# A helical minibinder against a DUF1795 domain-containing protein

## The starting design and its pose

The target was a DUF1795 domain-containing protein from Micromonosporaceae, possibly a single domain of the full protein. All structures and effects on binding described here were computed, and none has been tested by experiment.

Target sequence: MELTYPSALSPAPPAFRLTLPDSWAERPHATASAFAVDTRSPADFTVNLVVLSTRVLVDATLDELVETAAAAHGTRMLDPQVHGRRHETIDGHDALLSAVTFRSDRLAFPLFQTQAALLVGQGTRHLVHAYATCPAAFADDYATTFRAIFASFRTS

Starting binder sequence: MRRLTPKQERVYERLREFFEEHGGPNAEEVLEYFRELLENGNESSLIYYLETQFGGSDSEDYDDIIDEILELLE

Modelled complex:
């Protein structure tokens, strides 16, 4: 028996593209599928985009997968205030978009974050989960930009 | 770019030691980004990077390094 990767039971993560504003630049990352920052960010916090891709091993809804991801997320959300949560279709994929303001116990100021979680693939799927984050004080400056970034998502 | 403070230099050196032991092929590029953040006084982004890039890892070494860096930044 020859074991191969990728395989039907263990597919490779999906390739994807996102369009970022000209002031944004890719930065190196340890575990994320992609990481980019706004080079014109406020001095105290670099506005950023993190994209994760994880294989879906269970028969779960997008809402359930996002709840599990939130619980396992490295940054603990304190006093979260959800500003919106909705299902959309992006590039033909079911997507859950959300916006939240929260505090971290390790930062002196609250954060504004928008998320897009997409199920990509057939059979064994991947959850592609993007997090766009800025200080809450700059939410009005970035909210439209974050939405445009997510709307630009395409699989190859 | 400004010089690192003595506290920031200790943070950078600890991160360098960690990535020399555990880093992959991108370790030097990640360390350059960390130095850029420290030089700009952007310690909050360094903390956020460590939490979101390494947090949730099965490796307890990453949890330990985050706690060490937070202590050094105090």
């Amino acid at each position: 028996m020859e074991l191969t990767y990728p395989s039907a039971l263990s597919p490779a993560p999906p390739a994807f593209r996102l369009t970022l504003p000209d002031s944004w630049a890719e930065r190196p990352h340890a575990t994320a599928s992609a990481f980019a920052v706004d080079t014109r960010s406020p001095a105290d916090f670099t506005v950023n985009l993190v994209v994760l891709s994880t294989r879906v091993l269970v028969d779960a809804t997008l809402d359930e997968l996002v709840e599990t991801a939130a619980a396992a997320h490295g940054t603990r959300m304190l006093d979260p205030q959800v500003h919106g949560r909705r299902h959309e279709t992006i590039d033909g994929h079911d997507a859950l978009l959300s916006a939240v303001t929260f505090r971290s116990d390790r930062l002196a100021f609250p954060l504004f974050q928008t998320q897009a979680a997409l199920l990509v693939g057939q059979g064994t799927r991947h959850l592609v989960h993007a997090y766009a984050t800025c200080p809450a004080a700059f939410a009005d400056d970035y909210a439209t930009t974050f939405r445009a970034i997510f709307a630009s998502f395409r699989t190859s | 770019m400004r010089r690192l403070t003595p506290k920031q230099e200790r943070v950078y050196e600890r991160l360098r030691e960690f990535f020399e032991e555990h880093g992959g092929p991108n370790a030097e590029e990640v360390l350059e980004y960390f130095r850029e953040l420290l030089e700009n006084g952007n310690e909050s982004s360094l903390i956020y990077y460590l939490e979101t890039q390494f947090g949730g890892s099965d490796s307890e070494d990453y949890d330990d390094i985050i706690d060490e860096i937070l202590e050094l930044l105090e």

In the starting model, helix 3 of the 74-residue binder lay across the target's strands and their flanking loops, extending Y48 and Y49 toward the strands. Helix 2 rested beside target R27 and P28, and helix 4 met the loop bearing target R106. Each step applied changes to the best design so far, called the reference, and was compared with it.

## The central tyrosines and their neighbors

Step 1 introduced Y33→D, Y48→Q and T52→N, and looser binding was predicted. Binder Y33 had covered target R27, P28 and F35, while Y48 had lain among target F45, N48, L111 and T133, hydrogen bonding to Q113 and T133. Binder T52 had only grazed the target. The variant could not be placed reliably. Losing the aromatic rings was a plausible cause, although no change was isolated.

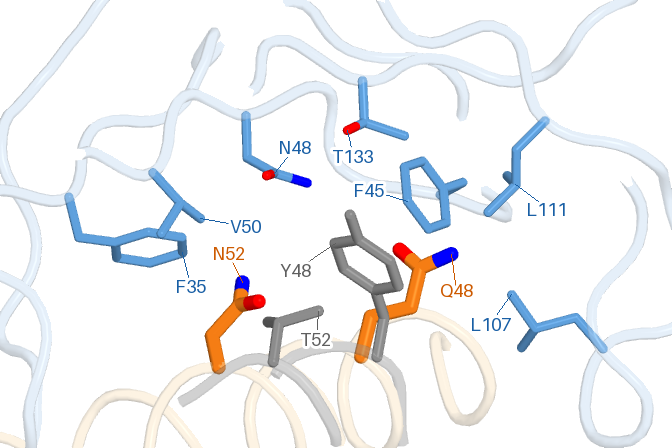
Y48→Q and T52→N, laid onto the earlier pose near target F45, N48, V50 and L111, with old side chains gray, new ones orange and target residues blue. Dashes in these pictures mark polar contacts in a single prediction; the text counts only contacts that most of the models share.

In step 2, the form carrying E29→Q, Y48→F and Y49→R was expected to grip less tightly. Binder E29 had leaned on target P28, and Y49 had rested against target F35 while hydrogen bonding to the P28 backbone. Phenylalanine kept the ring at 48 but lacked its hydroxyl, and arginine brought charge beside a nonpolar surface. Either could have contributed, but the pose was too uncertain to tell.

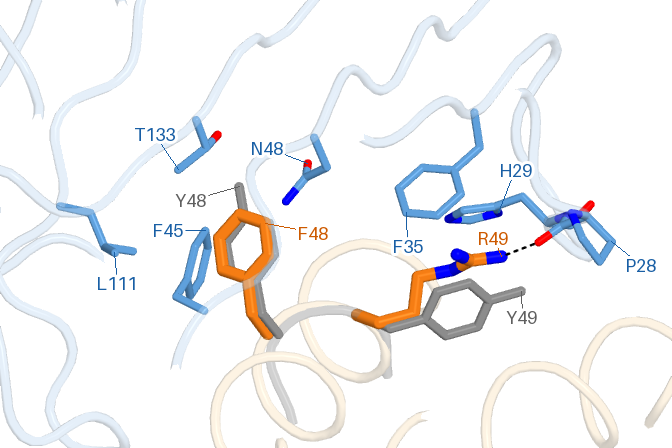
Y48→F and Y49→R among target P28, F35, F45 and L111.

For Y49→L with Q53→I, in step 3, the model expected binding to fall. Leucine could not reproduce the tyrosine's hydrogen bond to target P28. Binder Q53 had contacted target H29 and bonded to T31 through its backbone. No dependable pose emerged, and the starting design remained the reference.

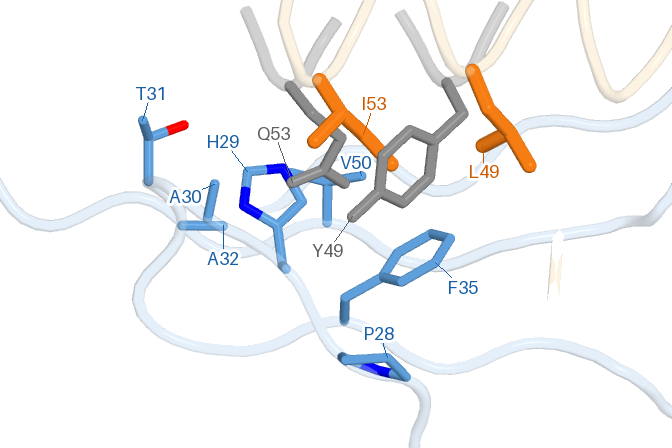
Q53→I and Y49→L near target P28, H29, T31 and F35.

## Helix 2 beside target P28

Following V30→I in step 4, the complex showed greatly improved predicted binding. Valine had touched target P28, whereas isoleucine reached both P28 and A30. Elsewhere, binder I47 gained contact with target R106. The extra carbon probably filled space against this nonpolar stretch of loop and helped seat the binder. This variant became the reference.

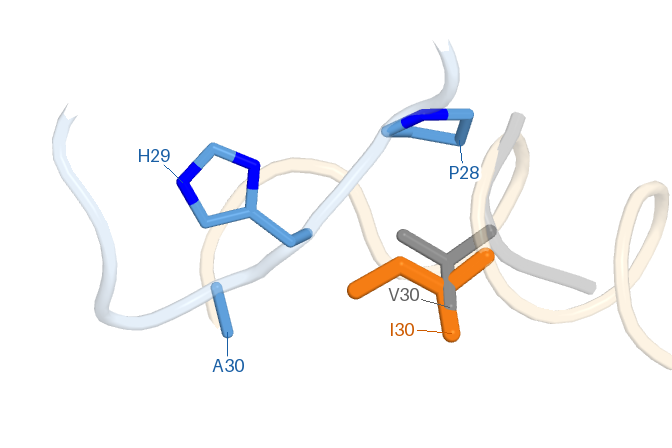
V30→I beside target P28, H29 and A30.

## The approach to helix 3 and its surroundings

In step 5, swapping in N42→A, G55→D and D64→R was predicted to leave a much weaker binder. Binder N42 had hydrogen bonded to target T46, which an alanine side chain cannot do. Neither G55 nor D64 had contacted the target consistently, though replacing a loop glycine can strain a fold. With no reliable pose, these effects could not be separated.

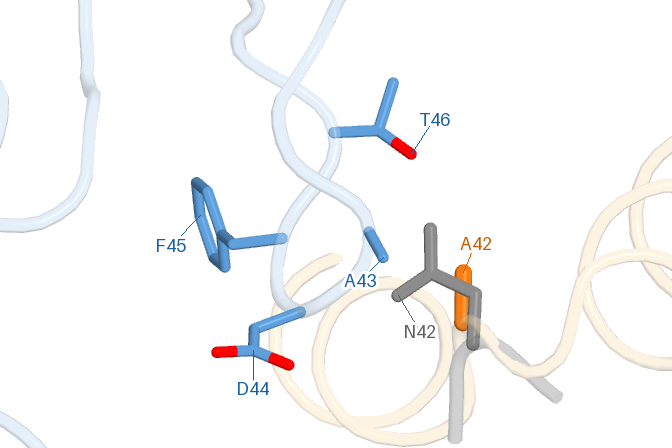
N42→A near target D44, F45 and T46.

When step 6 introduced I30→T, N42→K and S44→N, the forecast was much looser binding. Threonine put a smaller, polar group where isoleucine had met target P28 and A30. Lysine replaced the short amide bonded to target T46, and asparagine enlarged the serine lying against target F109. The binder's position became uncertain, and any of these changes could have been responsible.

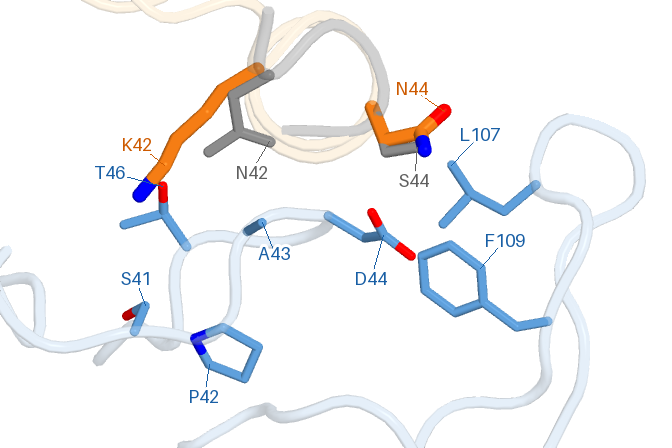
N42→K and S44→N near target D44, T46 and F109.

The Y33→I, S45→R and I47→W form in step 7 was modeled as gripping far less tightly. Binder S45 had hydrogen bonded to target T46, including its backbone, and I47 had fitted against target R106 and L107. Much larger side chains may have crowded these sites, while the ring over target R27 and F35 was also lost. The model settled on no clear arrangement.

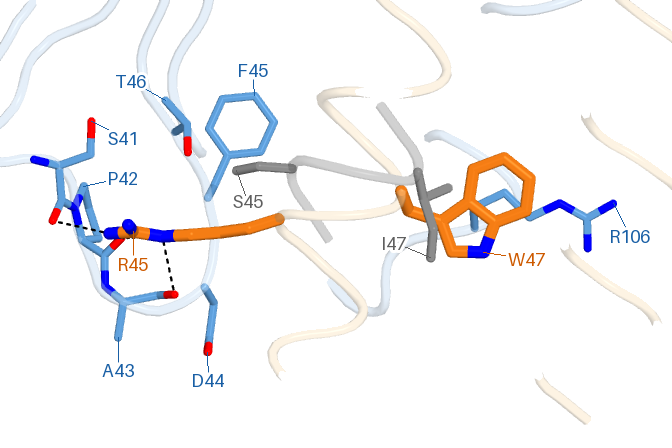
S45→R and I47→W near target F45, T46 and R106.

For L37→F with I47→P, in step 8, binding was expected to fall sharply. Binder L37 had only brushed target T46. Proline removed the branched side chain facing target R106 and L107, and, lacking a backbone NH, may have distorted helix 3. Its effect was not isolated, and the complex was poorly defined.

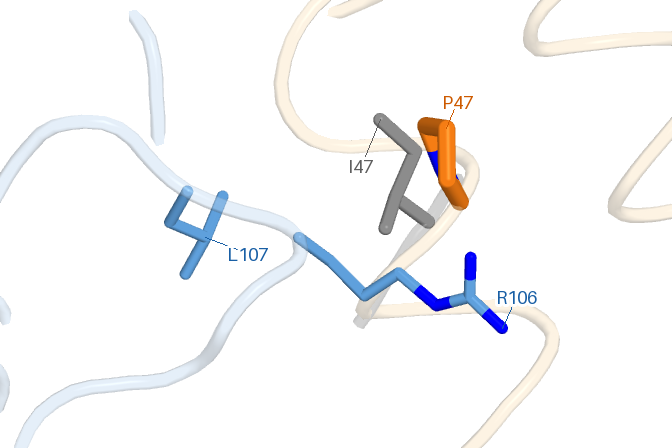
I47→P beside target R106 and L107.

## Contacts around target R27, F35 and R106

Following E29→R, E36→K and L70→N in step 9, predicted binding was severely impaired. Binder E36 had formed a salt bridge with target R27, E29 had touched target P28, and L70 had lain against target R106. Replacing both acids with bases could have repelled R27, though the loss of leucine might also have mattered. No trustworthy pose was available to decide.

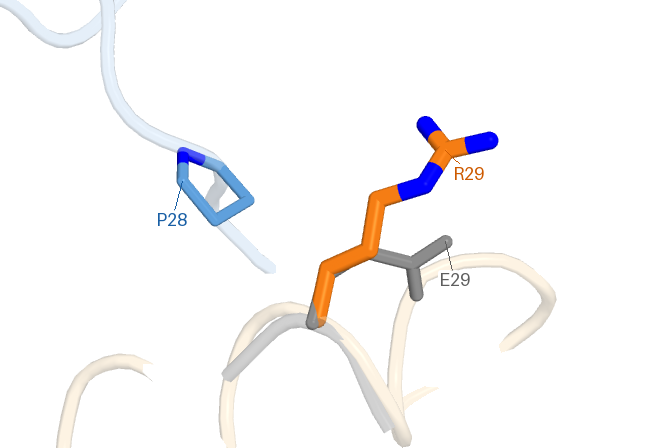
E29→R beside target P28.

Swapping in I47→M and Y49→N in step 10 was expected to leave a far weaker binder. Methionine offered target R106 and L107 a more flexible side chain. Asparagine was probably too short to cover target F35 and reach the P28 backbone as tyrosine had. The variant again had no well-defined placement.

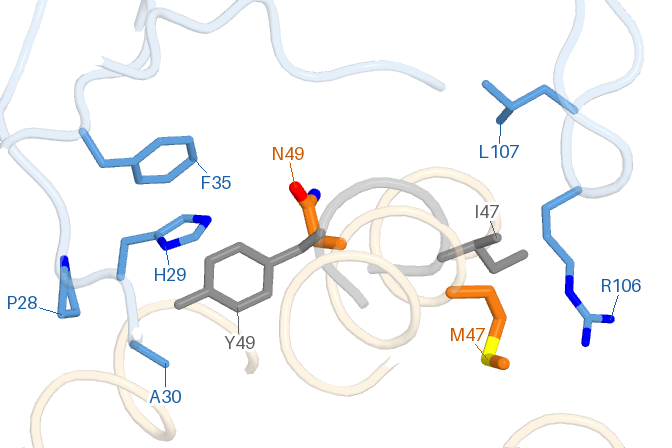
Y49→N and I47→M near target P28, F35, R106 and L107.

Step 11 introduced Y49→D alone, and much looser binding was predicted. A short, charged group replaced the ring against target F35 and the hydroxyl able to donate to the P28 backbone, and the model could no longer position the binder. Leucine, arginine and asparagine here had also appeared in poorer variants, consistent with a need for tyrosine's combination of ring, reach and hydrogen bonding.

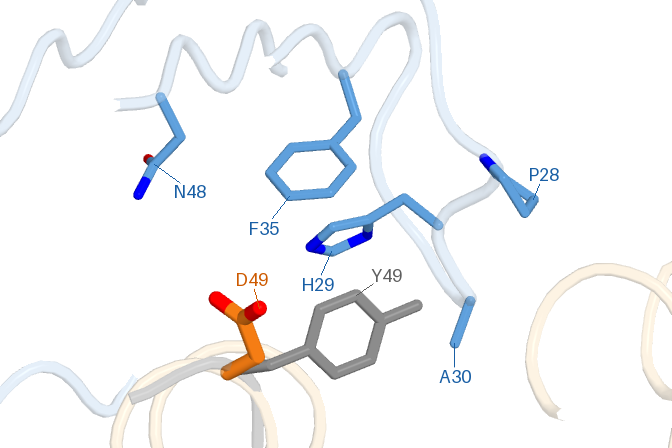
Y49→D near target P28, H29 and F35.

## The edge facing target T46 and F109

In step 12, the N42→V form was predicted to grip far less tightly. Valine could not keep the asparagine's hydrogen bond to target T46, and its branching may have suited the binder's loop poorly. The pose became unreliable. Together with the alanine and lysine variants, this suggested a preference for a short polar side chain.

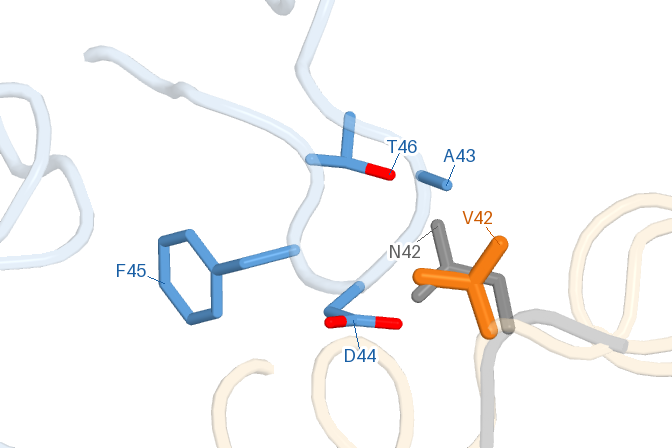
N42→V near target D44, F45 and T46.

For S44→V, in step 13, the model expected binding to drop steeply. Binder S44 had sat against target F109, which might seem to welcome a nonpolar partner, yet valine gave no credible pose. Both valine and the earlier asparagine are larger than serine, so space may have been limiting. Serine may also have stabilized the start of helix 3.

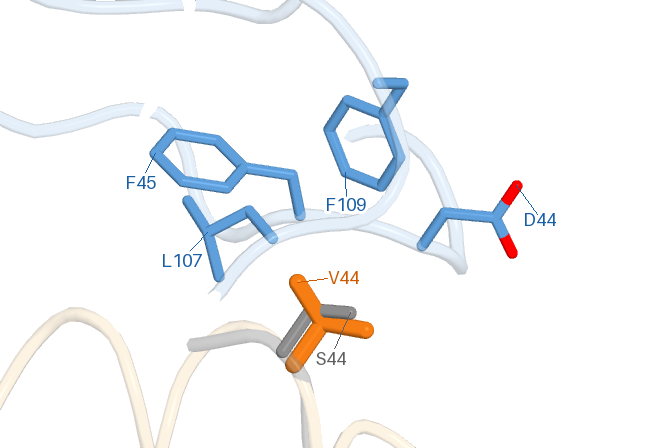
S44→V beside target L107 and F109.

## The rim of the interface

Following D63→H in step 14, the complex showed impaired predicted binding. Neither side chain made a persistent contact with the target, so direct contacts did not explain the result. Removing a negative charge near target R76 may have weakened longer-range attraction.

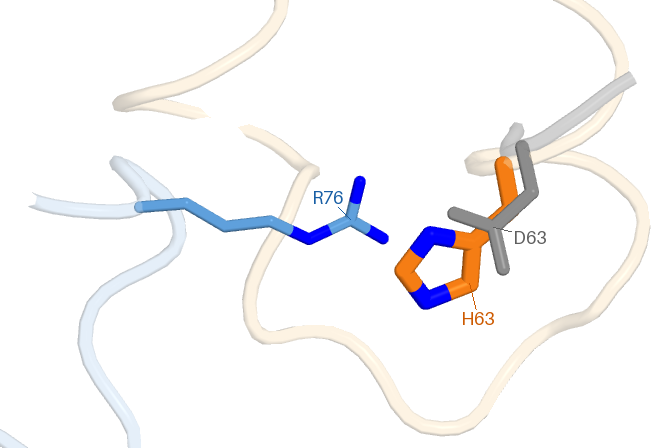
D63→H near target R76.

Swapping in G24→V and E43→V in step 15 was predicted to leave a stronger binder. Neither original residue had engaged the target consistently. V24 now grazed target A30, while V43 still had no regular partner. Elsewhere, binder N42 met target D44, and binder D63 formed a salt bridge with target R106. The gain may have been indirect and could not be assigned to either valine. Both were carried into the new reference.

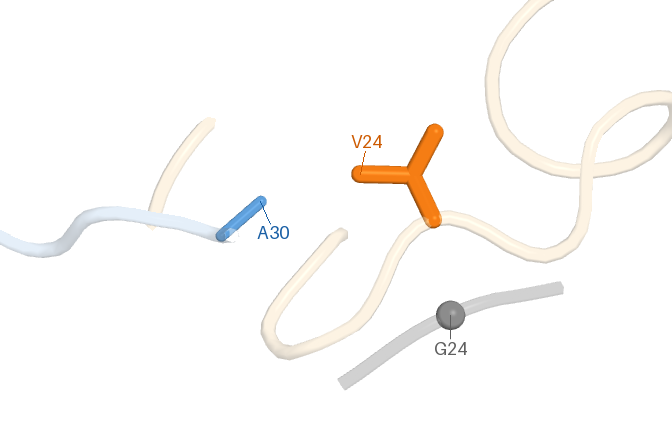
G24→V beside target A30.

## Helix 3 beside target H29

When step 16 introduced Q53→I, predicted binding stayed roughly steady. Glutamine had touched and hydrogen bonded to target H29, with a backbone bond to T31; isoleucine instead rested on target A30. Binder T52 gained a hydrogen bond to target H29 and contact with H73, and binder Y48 met target N48. Gains and losses apparently balanced, and the reference was unchanged. This tolerance pointed toward Y49→L as the problem in step 3, although the background differed.

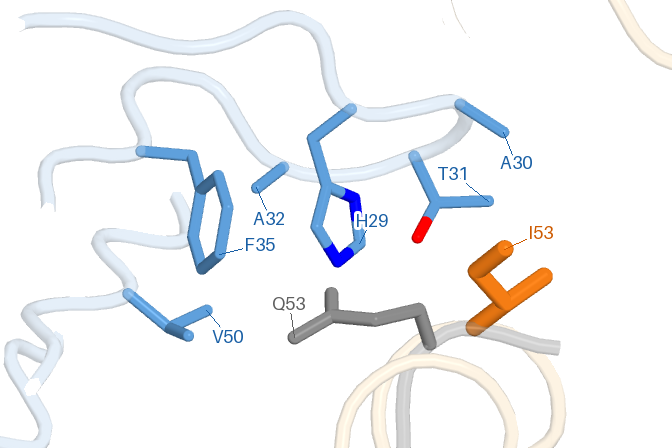
Q53→I near target H29, A30 and T31.

In step 17, the T52→S, Q53→I and I66→V form was expected to grip more tightly. Binder T52 had only skimmed target R76, whereas S52 hydrogen bonded to target H29. I53 gave up glutamine's hydrogen bonds but lay against both H29 and A30, and V66 kept the contact with target R106. Binder P25 also reached target A30, while binder E51 bonded to the backbone of target R76 and binder Y62 met that arginine. Since Q53→I alone had been neutral, the smaller residues at 52 and 66, singly or in combination with it, may have allowed closer seating. All three changes were kept.

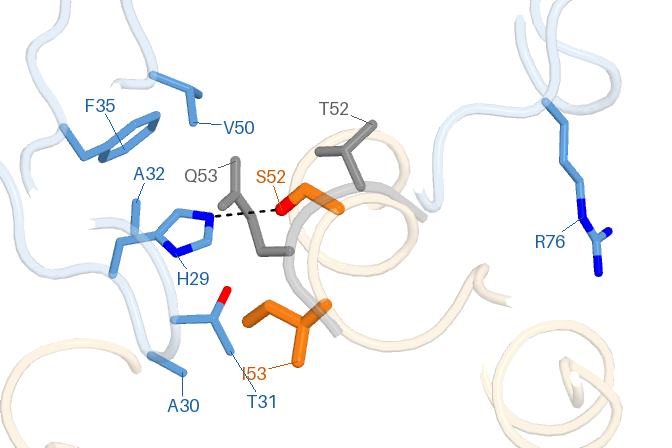
Q53→I and T52→S near target H29, A30, T31 and R76.

## What the target wants from a binder

The best design came from step 17 and carried G24→V, V30→I, E43→V, T52→S, Q53→I and I66→V. Its interface was modeled with confidence, and its predicted binding was far better than that of the starting design.

Final binder sequence: MRRLTPKQERVYERLREFFEEHGVPNAEEILEYFRELLENGNVSSLIYYLESIFGGSDSEDYDDIVDEILELLE

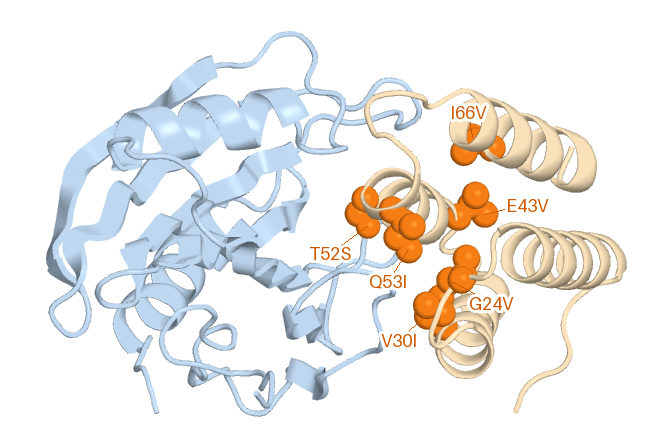
The final complex, with the target pale blue, the binder pale orange and side chains that differ from the start as orange spheres.

The predictions favored an aromatic center. Binder Y49 covered target F35 and bonded to the P28 backbone, Y48 sat among target F45, L111 and T133 and bonded to Q113, and Y33 lay over target R27 and F35. Only Y49 among these was tested alone. Along the target's P28–A30 loop, nonpolar contact was favored, most clearly from isoleucine at binder position 30. I53 also fitted there when S52 supplied a hydrogen bond to target H29.

Near target T46 and F109, the models preferred small polar residues: binder N42, S44 and, on less direct evidence, S45. Binder I47 provided a branched nonpolar partner for target R106 and L107. At the rim, acids faced the target's arginines, with binder E36 paired to R27, D63 to R76 and R106, and D67 to R106.

The predictions argued against aspartate at binder position 49, valine at 42 or 44, and histidine at 63. Combined changes also cautioned against removing the other interface tyrosines, placing bulky residues or proline early in helix 3, and bringing positive charge toward target R27.